Student: A tryptophan on one of the target's helices has binder side chains gathered all around it. The target is the polynucleotide kinase PNKP phosphatase domain-containing protein of Candidatus Thorarchaeota archaeon SMTZ-45, possibly just one domain, and the binder is a nanobody, numbered sequentially.

Target: MATYAVDIDGTLCVEDRDWWKYAEAKPIKRNIAKINRLYREGHTIVLYTSRYEDDREVTAKWMKKHGVNYHRIEFGKFRADFYIDSVAKRPEEL

Starting binder: EVQLVESGGGVVQPGGSLRLSCVASRINFSSYDFAWYRQTPGNQRDWLATIAVPGYTRYADSVKGRFTVSRDNAKNTVYLQMNSLRPEDTALYYCRDRKYQYWGQGTLVTVSS

Co-folded model of the target and the binder:
């Protein structure tokens, strides 16, 4: 059983730069289903986002609204154009 | 170095109103989003409200309908209008820009009869 750090914007929802639109972000249902499958299989799901602390309430409500299963949300992911990591996976690899 | 100075706190009776001010300096104020937080002793800071550059706002459920955040770019100032105050609103109130994550000294609000 593994721990998955799962991005939000561009992964679970369609990315939008405007934080005031987060409540209405369009879900990427196929990716949510993949994350929920990993959760049901007994993996630890940590949402890991570059969103800010003041987005916590709207983010948690959105996850509940769209049925995303997770153990916790970590805010403050460093904002970068690319991430290079030996254990990185793209959503389509799941 | 960004400086944020909160003011306008004081003692008010339950049901009363208060307007807090946060004056920002040493930044291009009109380019930043700002947020208000509060803190009681022994607890973490709670987010209350955020105002974006284009004027959009978001509020925590605990204060929605009672508090209004606004900004005056000409005065480099963010405001928090607090209405229908309750004893549980007693706290040290802070403003913060979202980009540089600077905390000011805060302003104390006491709601008591």
């Amino acid at each position: 059983m593994a721990t998955y750090a799962v991005d939000i914007d561009g992964t679970l929802c369609v990315e939008d730069r405007d934080w005031w639109k987060y409540a209405e972000a369009k879900p990427i249902k196929r990716n949510i289903a993949k994350i929920n499958r990993l959760y049901r299989e007994g993996h630890t799901i940590v949402l890991y986002t570059s969103r800010y602390e003041d987005d916590r309430e709207v983010t948690a409500k959105w996850m509940k609204k769209h049925g995303v299963n997770y153990h916790r949300i970590e805010f403050g992911k460093f904002r970068a154009d690319f991430y290079i990591d030996s254990v990185a996976k793209r959503p389509e690899e799941l | 170095e960004v400086q944020l100075v909160e003011s306008g706190g004081g003692v008010v009776q339950p049901g009363g109103s208060l307007r807090l001010s946060c004056v920002a300096s040493r930044i291009n104020f009109s380019s930043y989003d700002f947020a208000w937080y509060r803190q009681t002793p022994g607890n973490q800071r709670d987010w209350l409200a955020t105002i974006a550059v284009p004027g959009y706002t978001r509020y925590a459920d605990s204060v929605k309908g009672r508090f209004t955040v606004s900004r005056d770019n000409a005065k480099n100032t963010v405001y928090l209008q607090m209405n229908s105050l309750r004893p549980e609103d007693t706290a040290l109130y802070y403003c913060r820009d979202r980009k540089y994550q600077y905390w000011g000294q805060g302003t104390l609000v006491t709601v008591s009869s």

Tutor: That tryptophan is the target's W19. The site also includes its neighbor W20, Y52 in a loop, and the acidic helix residues D54 and D55. Every complex here is a model, so structures and binding outcomes alike are computed rather than measured. Each mutant faces the incumbent, the best design so far.

Student: The binder's P54 and Y56, in CDR2, both rest against the target's W20. Does P54D/Y56N weaken or strengthen the grip?

Tutor: It is predicted to weaken it greatly, and no reliable pose emerges. Replacing two rings with small polar groups probably suits tryptophan poorly, though neither swap can be blamed individually.

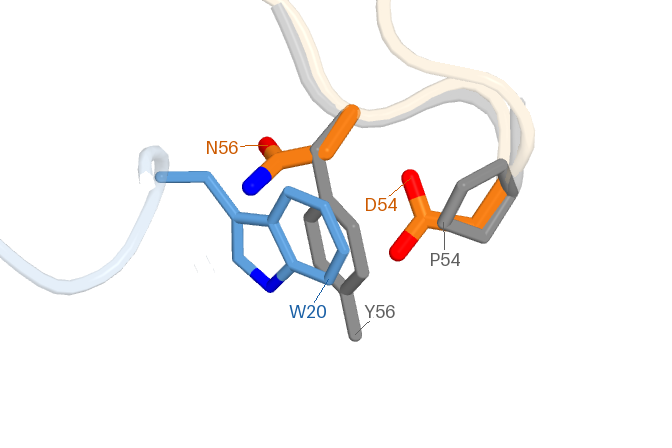
P54D/Y56N laid onto the earlier pose near the target's W20, with old side chains gray, new ones orange and target residues blue. Dashes in these pictures mark polar contacts in a single prediction; only those that persist from model to model count as bonds in the text.

Student: The binder's A52 touches both tryptophans. Its R98, in CDR3, lies against the target's W19 and Y52 and forms salt bridges with D54 and D55. After A52G/R98N, is binding up, down or flat?

Tutor: Far down, by prediction, with no dependable pose. Asparagine lacks arginine's reach and charge, a plausible cause, but the missing alanine methyl could matter too.

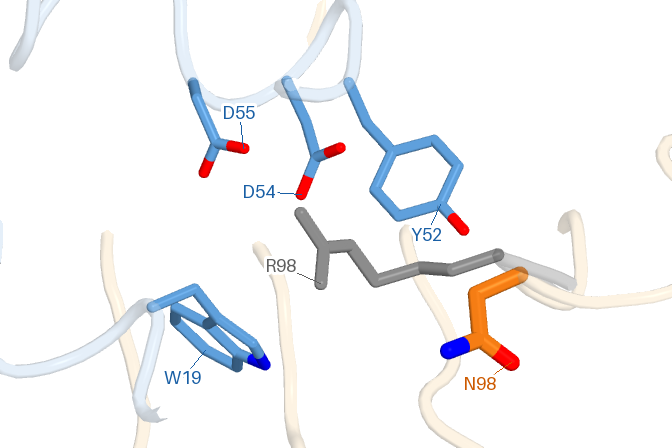
R98N laid onto the earlier pose, with the target's W19, Y52, D54 and D55.

Student: Would Y56H alone, changing the ring against the target's W20, help or hurt?

Tutor: Help, in the model. Histidine still packs on W20 and adds a hydrogen bond to it, while the binder's R58 gains a salt bridge to the target's D54 and packing on D55. A compact ring with polar nitrogens apparently suits this spot. This mutant becomes the incumbent.

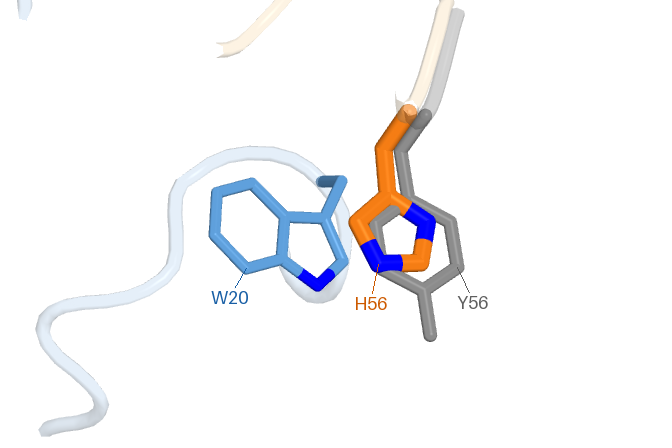
Y56H beside the target's W20.

Student: The binder's T50, in CDR2, touches the target's W19 and hydrogen-bonds to D54. Does T50L improve complementarity?

Tutor: No, predicted binding worsens sharply, and the complex becomes uncertain. Leucine is larger and has no hydroxyl, so it may crowd the site while depriving the aspartate of a partner.

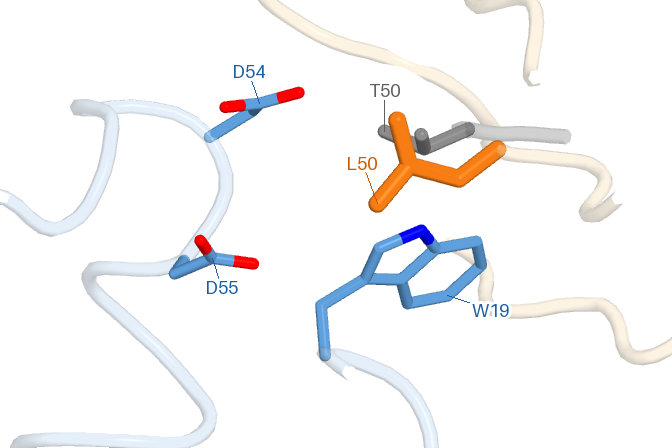
T50L with the target's W19, D54 and D55.

Student: The binder's Y59, in CDR2, only grazes the target's E57. Would you expect Y59K to loosen the hold?

Tutor: No, the computed hold is about the same. Lysine also just brushes E57, probably too marginally for the opposite charges to count. Tyrosine stays.

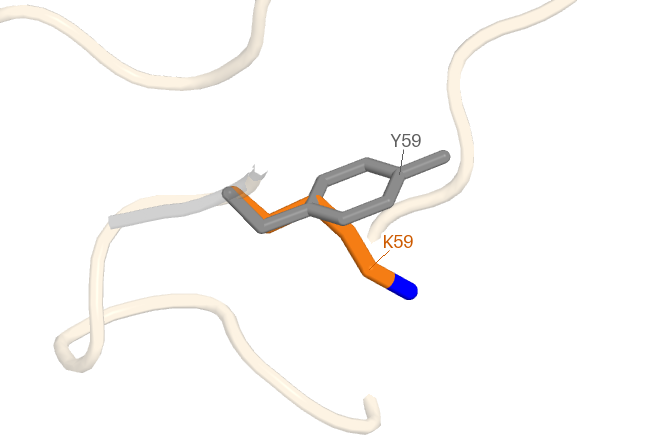
Y59K, with no target residue near enough to draw.

Student: The binder's Y32, in CDR1, makes no lasting contact with the target. Does Y32N give a better or a worse binder?

Tutor: A better one, as predicted, and the new incumbent. Asparagine makes no lasting contact either, but the binder's A35 now packs on the target's D54 and its Y37 hydrogen-bonds to that residue's backbone. The binder's R98 loses packing on D54 and sits near the target's like-charged R79. The benefit looks indirect, perhaps a change in seating.

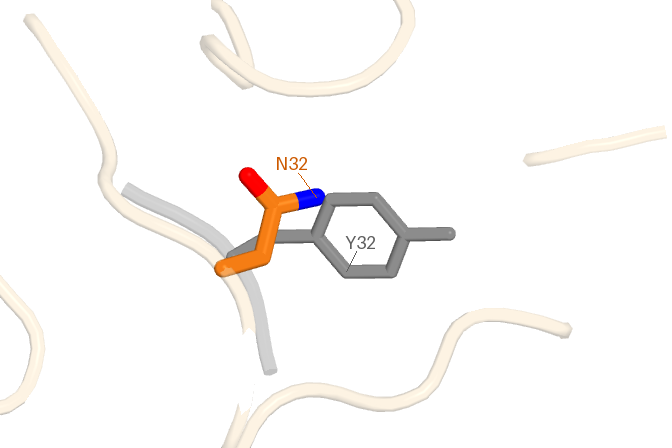
Y32N, with no target residue within drawing range.

Student: Histidine can hydrogen-bond, as the binder's T50 does to the target's D54 beside W19. Does T50H strengthen the grip?

Tutor: It weakens the predicted grip severely, leaving no convincing pose. Polarity alone seems insufficient, and the ring is probably too bulky.

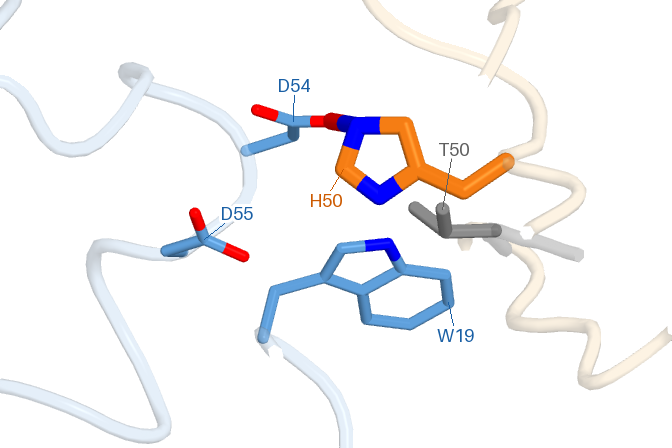
T50H with the target's W19, D54 and D55.

Student: P54W/R98Y puts aromatics where the binder's proline meets the target's W20 and its arginine meets W19, Y52 and both aspartates. Up, down or flat?

Tutor: Steeply down in the prediction, without a trustworthy pose. Tyrosine cannot keep the salt bridges and tryptophan may crowd its neighbors, but this pair cannot separate those effects.

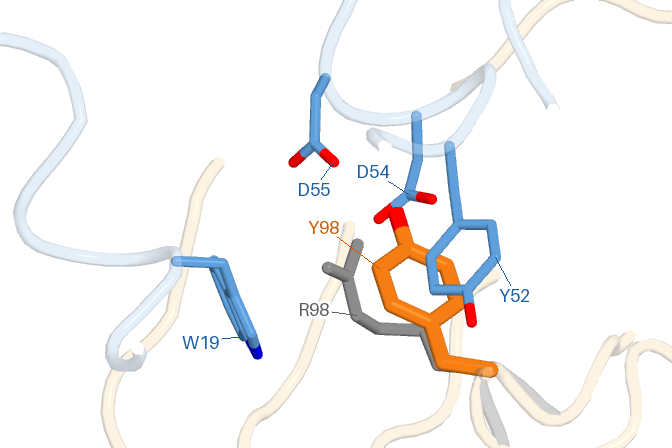
R98Y laid onto the earlier pose, with the target's W19, Y52, D54 and D55.

Student: The binder's D33, in CDR1, hydrogen-bonds to the target's W19. Its R58, in CDR2, bonds to the backbones of the target's W19 and D54, pairs with D55's charge, and packs on W19, D55 and V58. Would D33L/R58S help or hurt?

Tutor: It is expected to hurt badly, and the model finds no firm placement. Leucine's side chain cannot hydrogen-bond, and serine is too short to span arginine's partners. Either loss could be responsible.

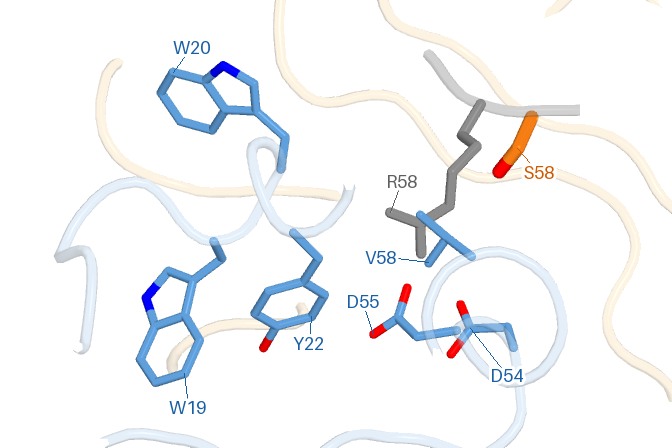
R58S with the target's W19, W20, D54, D55 and V58.

Student: The binder's Q101, in CDR3, leans on the target's Y52. Does Q101M improve the fit?

Tutor: No, modelled binding is much worse. Methionine has no steady contact, and the binder's A35 and Y37 both let go of the target's D54. The glutamine amide may help hold this part of the interface in place.

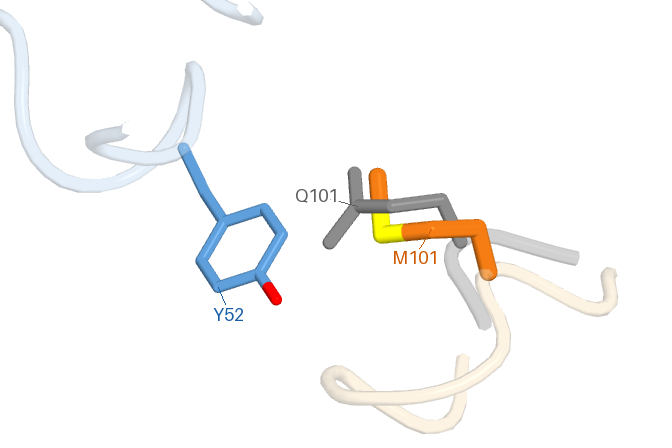
Q101M near the target's Y52.

Student: The binder's N28, in CDR1, has no stable partner on the target. Would N28D loosen the hold?

Tutor: No, the predicted hold is essentially unchanged. Aspartate finds no partner either, so its charge is probably too remote to matter. The incumbent stands.

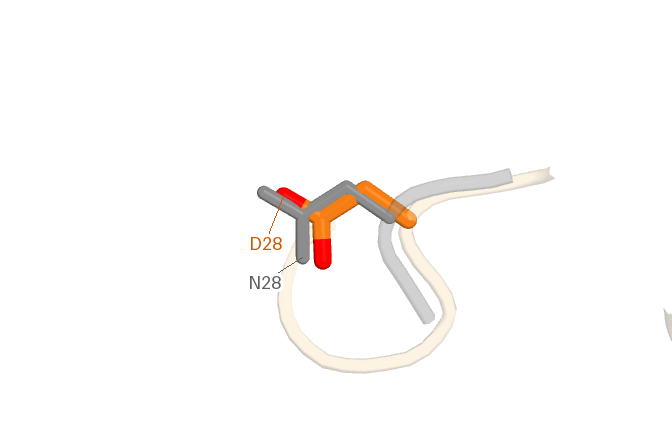
N28D, with no target residue close enough to show.

Student: The binder's S30, in CDR1, has no steady target contact, while its P54 lies against the target's W20. Is S30N/P54G a better or a worse binder?

Tutor: Better, according to the prediction, and both swaps are carried forward. Neither new residue steadily touches the target, so contacts do not explain the gain. Glycine might let CDR2 relax, but the credit cannot be assigned.

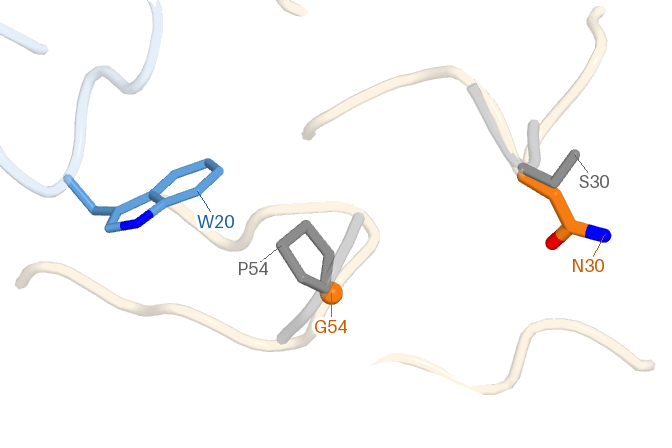
S30N/P54G, with the target's W20.

Student: R98S alone shortens the binder side chain that reaches the target's W19, Y52, D54 and D55. Weaker or stronger?

Tutor: Much weaker, the model says, with no credible pose. This isolates the arginine, whose value likely lies in offering positive charge to the aspartates and a broad surface to the aromatics.

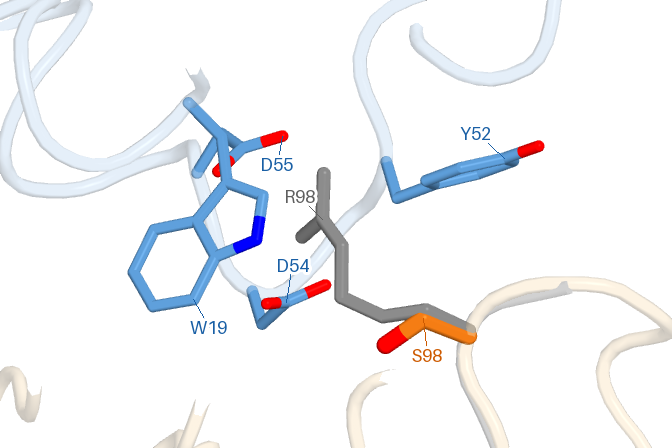
R98S laid onto the earlier pose, with the target's W19, Y52, D54 and D55.

Student: T50V keeps the shape of the binder's threonine, which touches the target's W19 and bonds to D54. Up, down or flat?

Tutor: Predicted binding is down, though the pose survives. Valine packs on both residues, and the binder's D33 gains packing on W19, but the hydrogen bond to D54 is gone. That suggests the hydroxyl matters, while matching the size limits the damage.

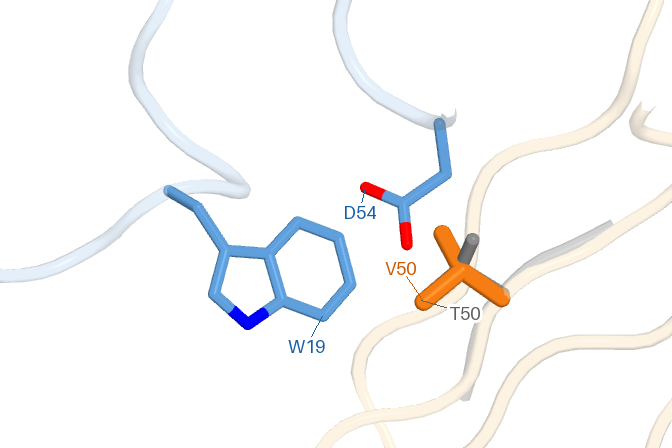
T50V with the target's W19 and D54.

Student: The binder's N32 has no lasting target contact. Would restoring tyrosine with N32Y help or hurt?

Tutor: Hurt, by the computation. Tyrosine still makes no steady contact. The binder's R58 regains a salt bridge to the target's D54, but A35 and Y37 lose their contacts with that aspartate, and the binder's Q101 leaves the target's Y52. This supports an indirect role for asparagine, which stays.

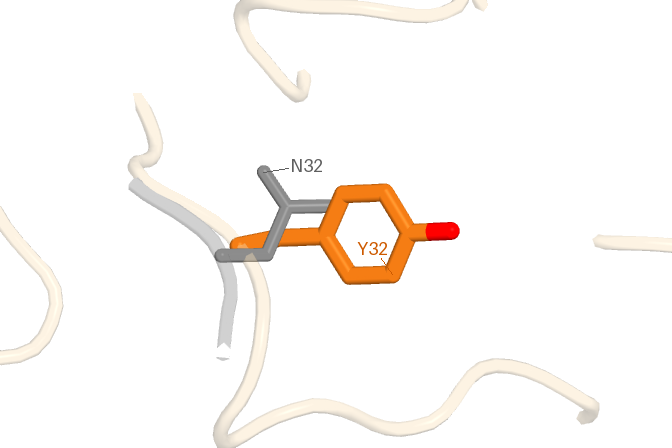
N32Y, with no target residue near enough to appear.

Student: Does R98Y by itself improve complementarity where the binder's arginine meets the target's W19, Y52 and the aspartates?

Tutor: No, predicted binding falls heavily, and no pose is well supported. A ring could in principle pack on the aromatics, so the missing positive charge is a likely cause.

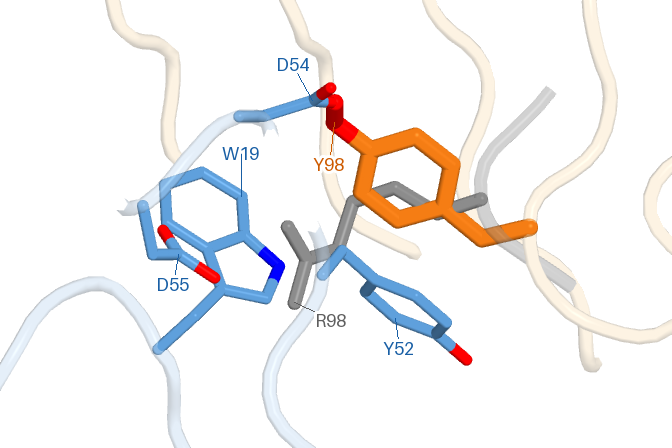
R98Y with the target's W19, Y52, D54 and D55.

Student: Would T50F loosen the hold, replacing the binder's threonine against the target's W19 and D54 with an aromatic ring?

Tutor: Yes, the modelled hold loosens drastically and the placement is unreliable. As with leucine and histidine, there appears to be too little room.

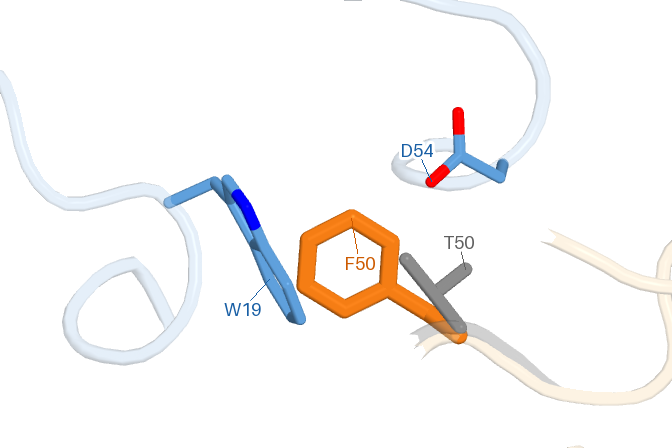
T50F laid onto the earlier pose, with the target's W19 and D54.

Student: The binder's A35, in CDR1, sits against the target's acidic D54. Does A35R make a better or a worse binder?

Tutor: A far worse one, in the prediction. Arginine does form a salt bridge with D54, but the binder's Y37 loses its bond to that backbone, H56 its bond to the target's W20, and R58 its packing on the target's V58. The long side chain probably pushes the surfaces out of register.

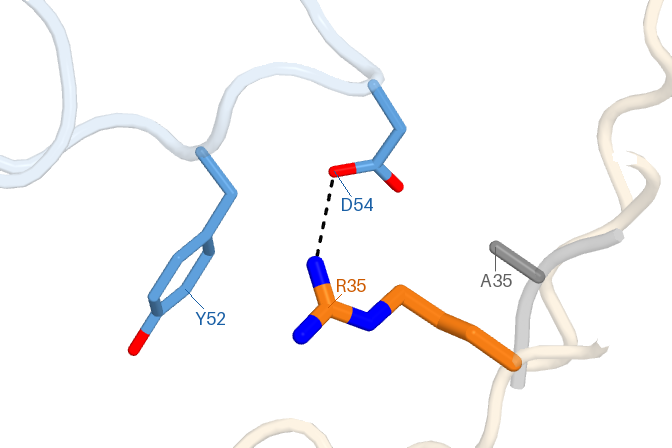
A35R with the target's Y52 and D54.

Student: The binder's R58 engages the target's W19, D54, D55 and V58, while its R96, in CDR3, only skims the target's E53. Does R58Y/R96E weaken or strengthen the grip?

Tutor: It greatly weakens the predicted grip, and the binder adopts another pose. The tyrosine lands on the target's R40, and the glutamate has no steady contact. Removing two positive charges and adding a negative one probably suits this acidic site poorly, though neither swap is isolated.

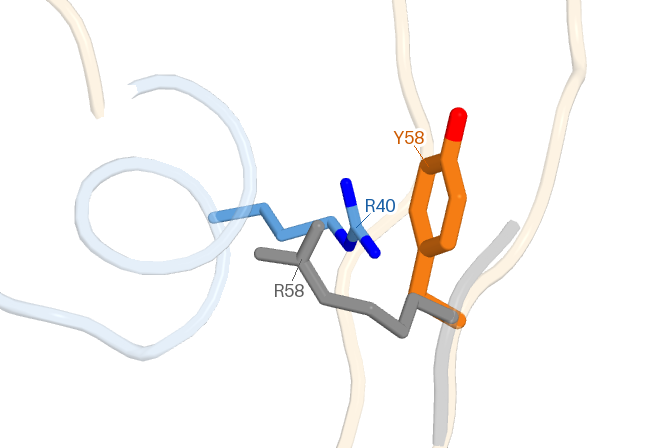
R58Y beside the target's R40, with the old binder laid onto the new pose.

Student: Which design is best overall?

Tutor: The one carrying S30N/Y32N/P54G/Y56H. Its predicted binding is far better than the starting design's, and its interface is modelled with confidence.

Final binder: EVQLVESGGGVVQPGGSLRLSCVASRINFNSNDFAWYRQTPGNQRDWLATIAVGGHTRYADSVKGRFTVSRDNAKNTVYLQMNSLRPEDTALYYCRDRKYQYWGQGTLVTVSS

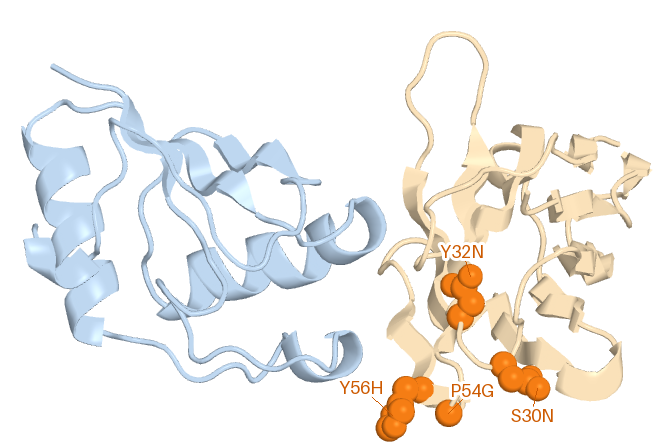
The final complex, target pale blue and binder pale orange, with side chains that differ from the start as orange spheres.

Student: So what does this target want from a binder?

Tutor: The predictions favor side chains that serve the target's aromatics and aspartates together. On the binder, that means arginine at 98, spanning the target's W19, Y52, D54 and D55, and threonine at 50, small and able to hydrogen-bond to the target's D54. Histidine at binder position 56 suits the target's W20, and glutamine at 101 suits its Y52. The binder's D33, A52 and R58 also surround the target's W19 and look worth keeping, though they change only in paired swaps.

Away from direct contact, the models prefer asparagine at binder position 32 and the N30/G54 pair, while the swaps at 28 and 59 make little difference. They disfavor bulk at binder positions 35 and 50, hydrophobic replacements for its T50 and Q101, and loss of positive charge facing the aspartates. Even a new salt bridge is a poor predicted trade when it costs the surrounding contacts.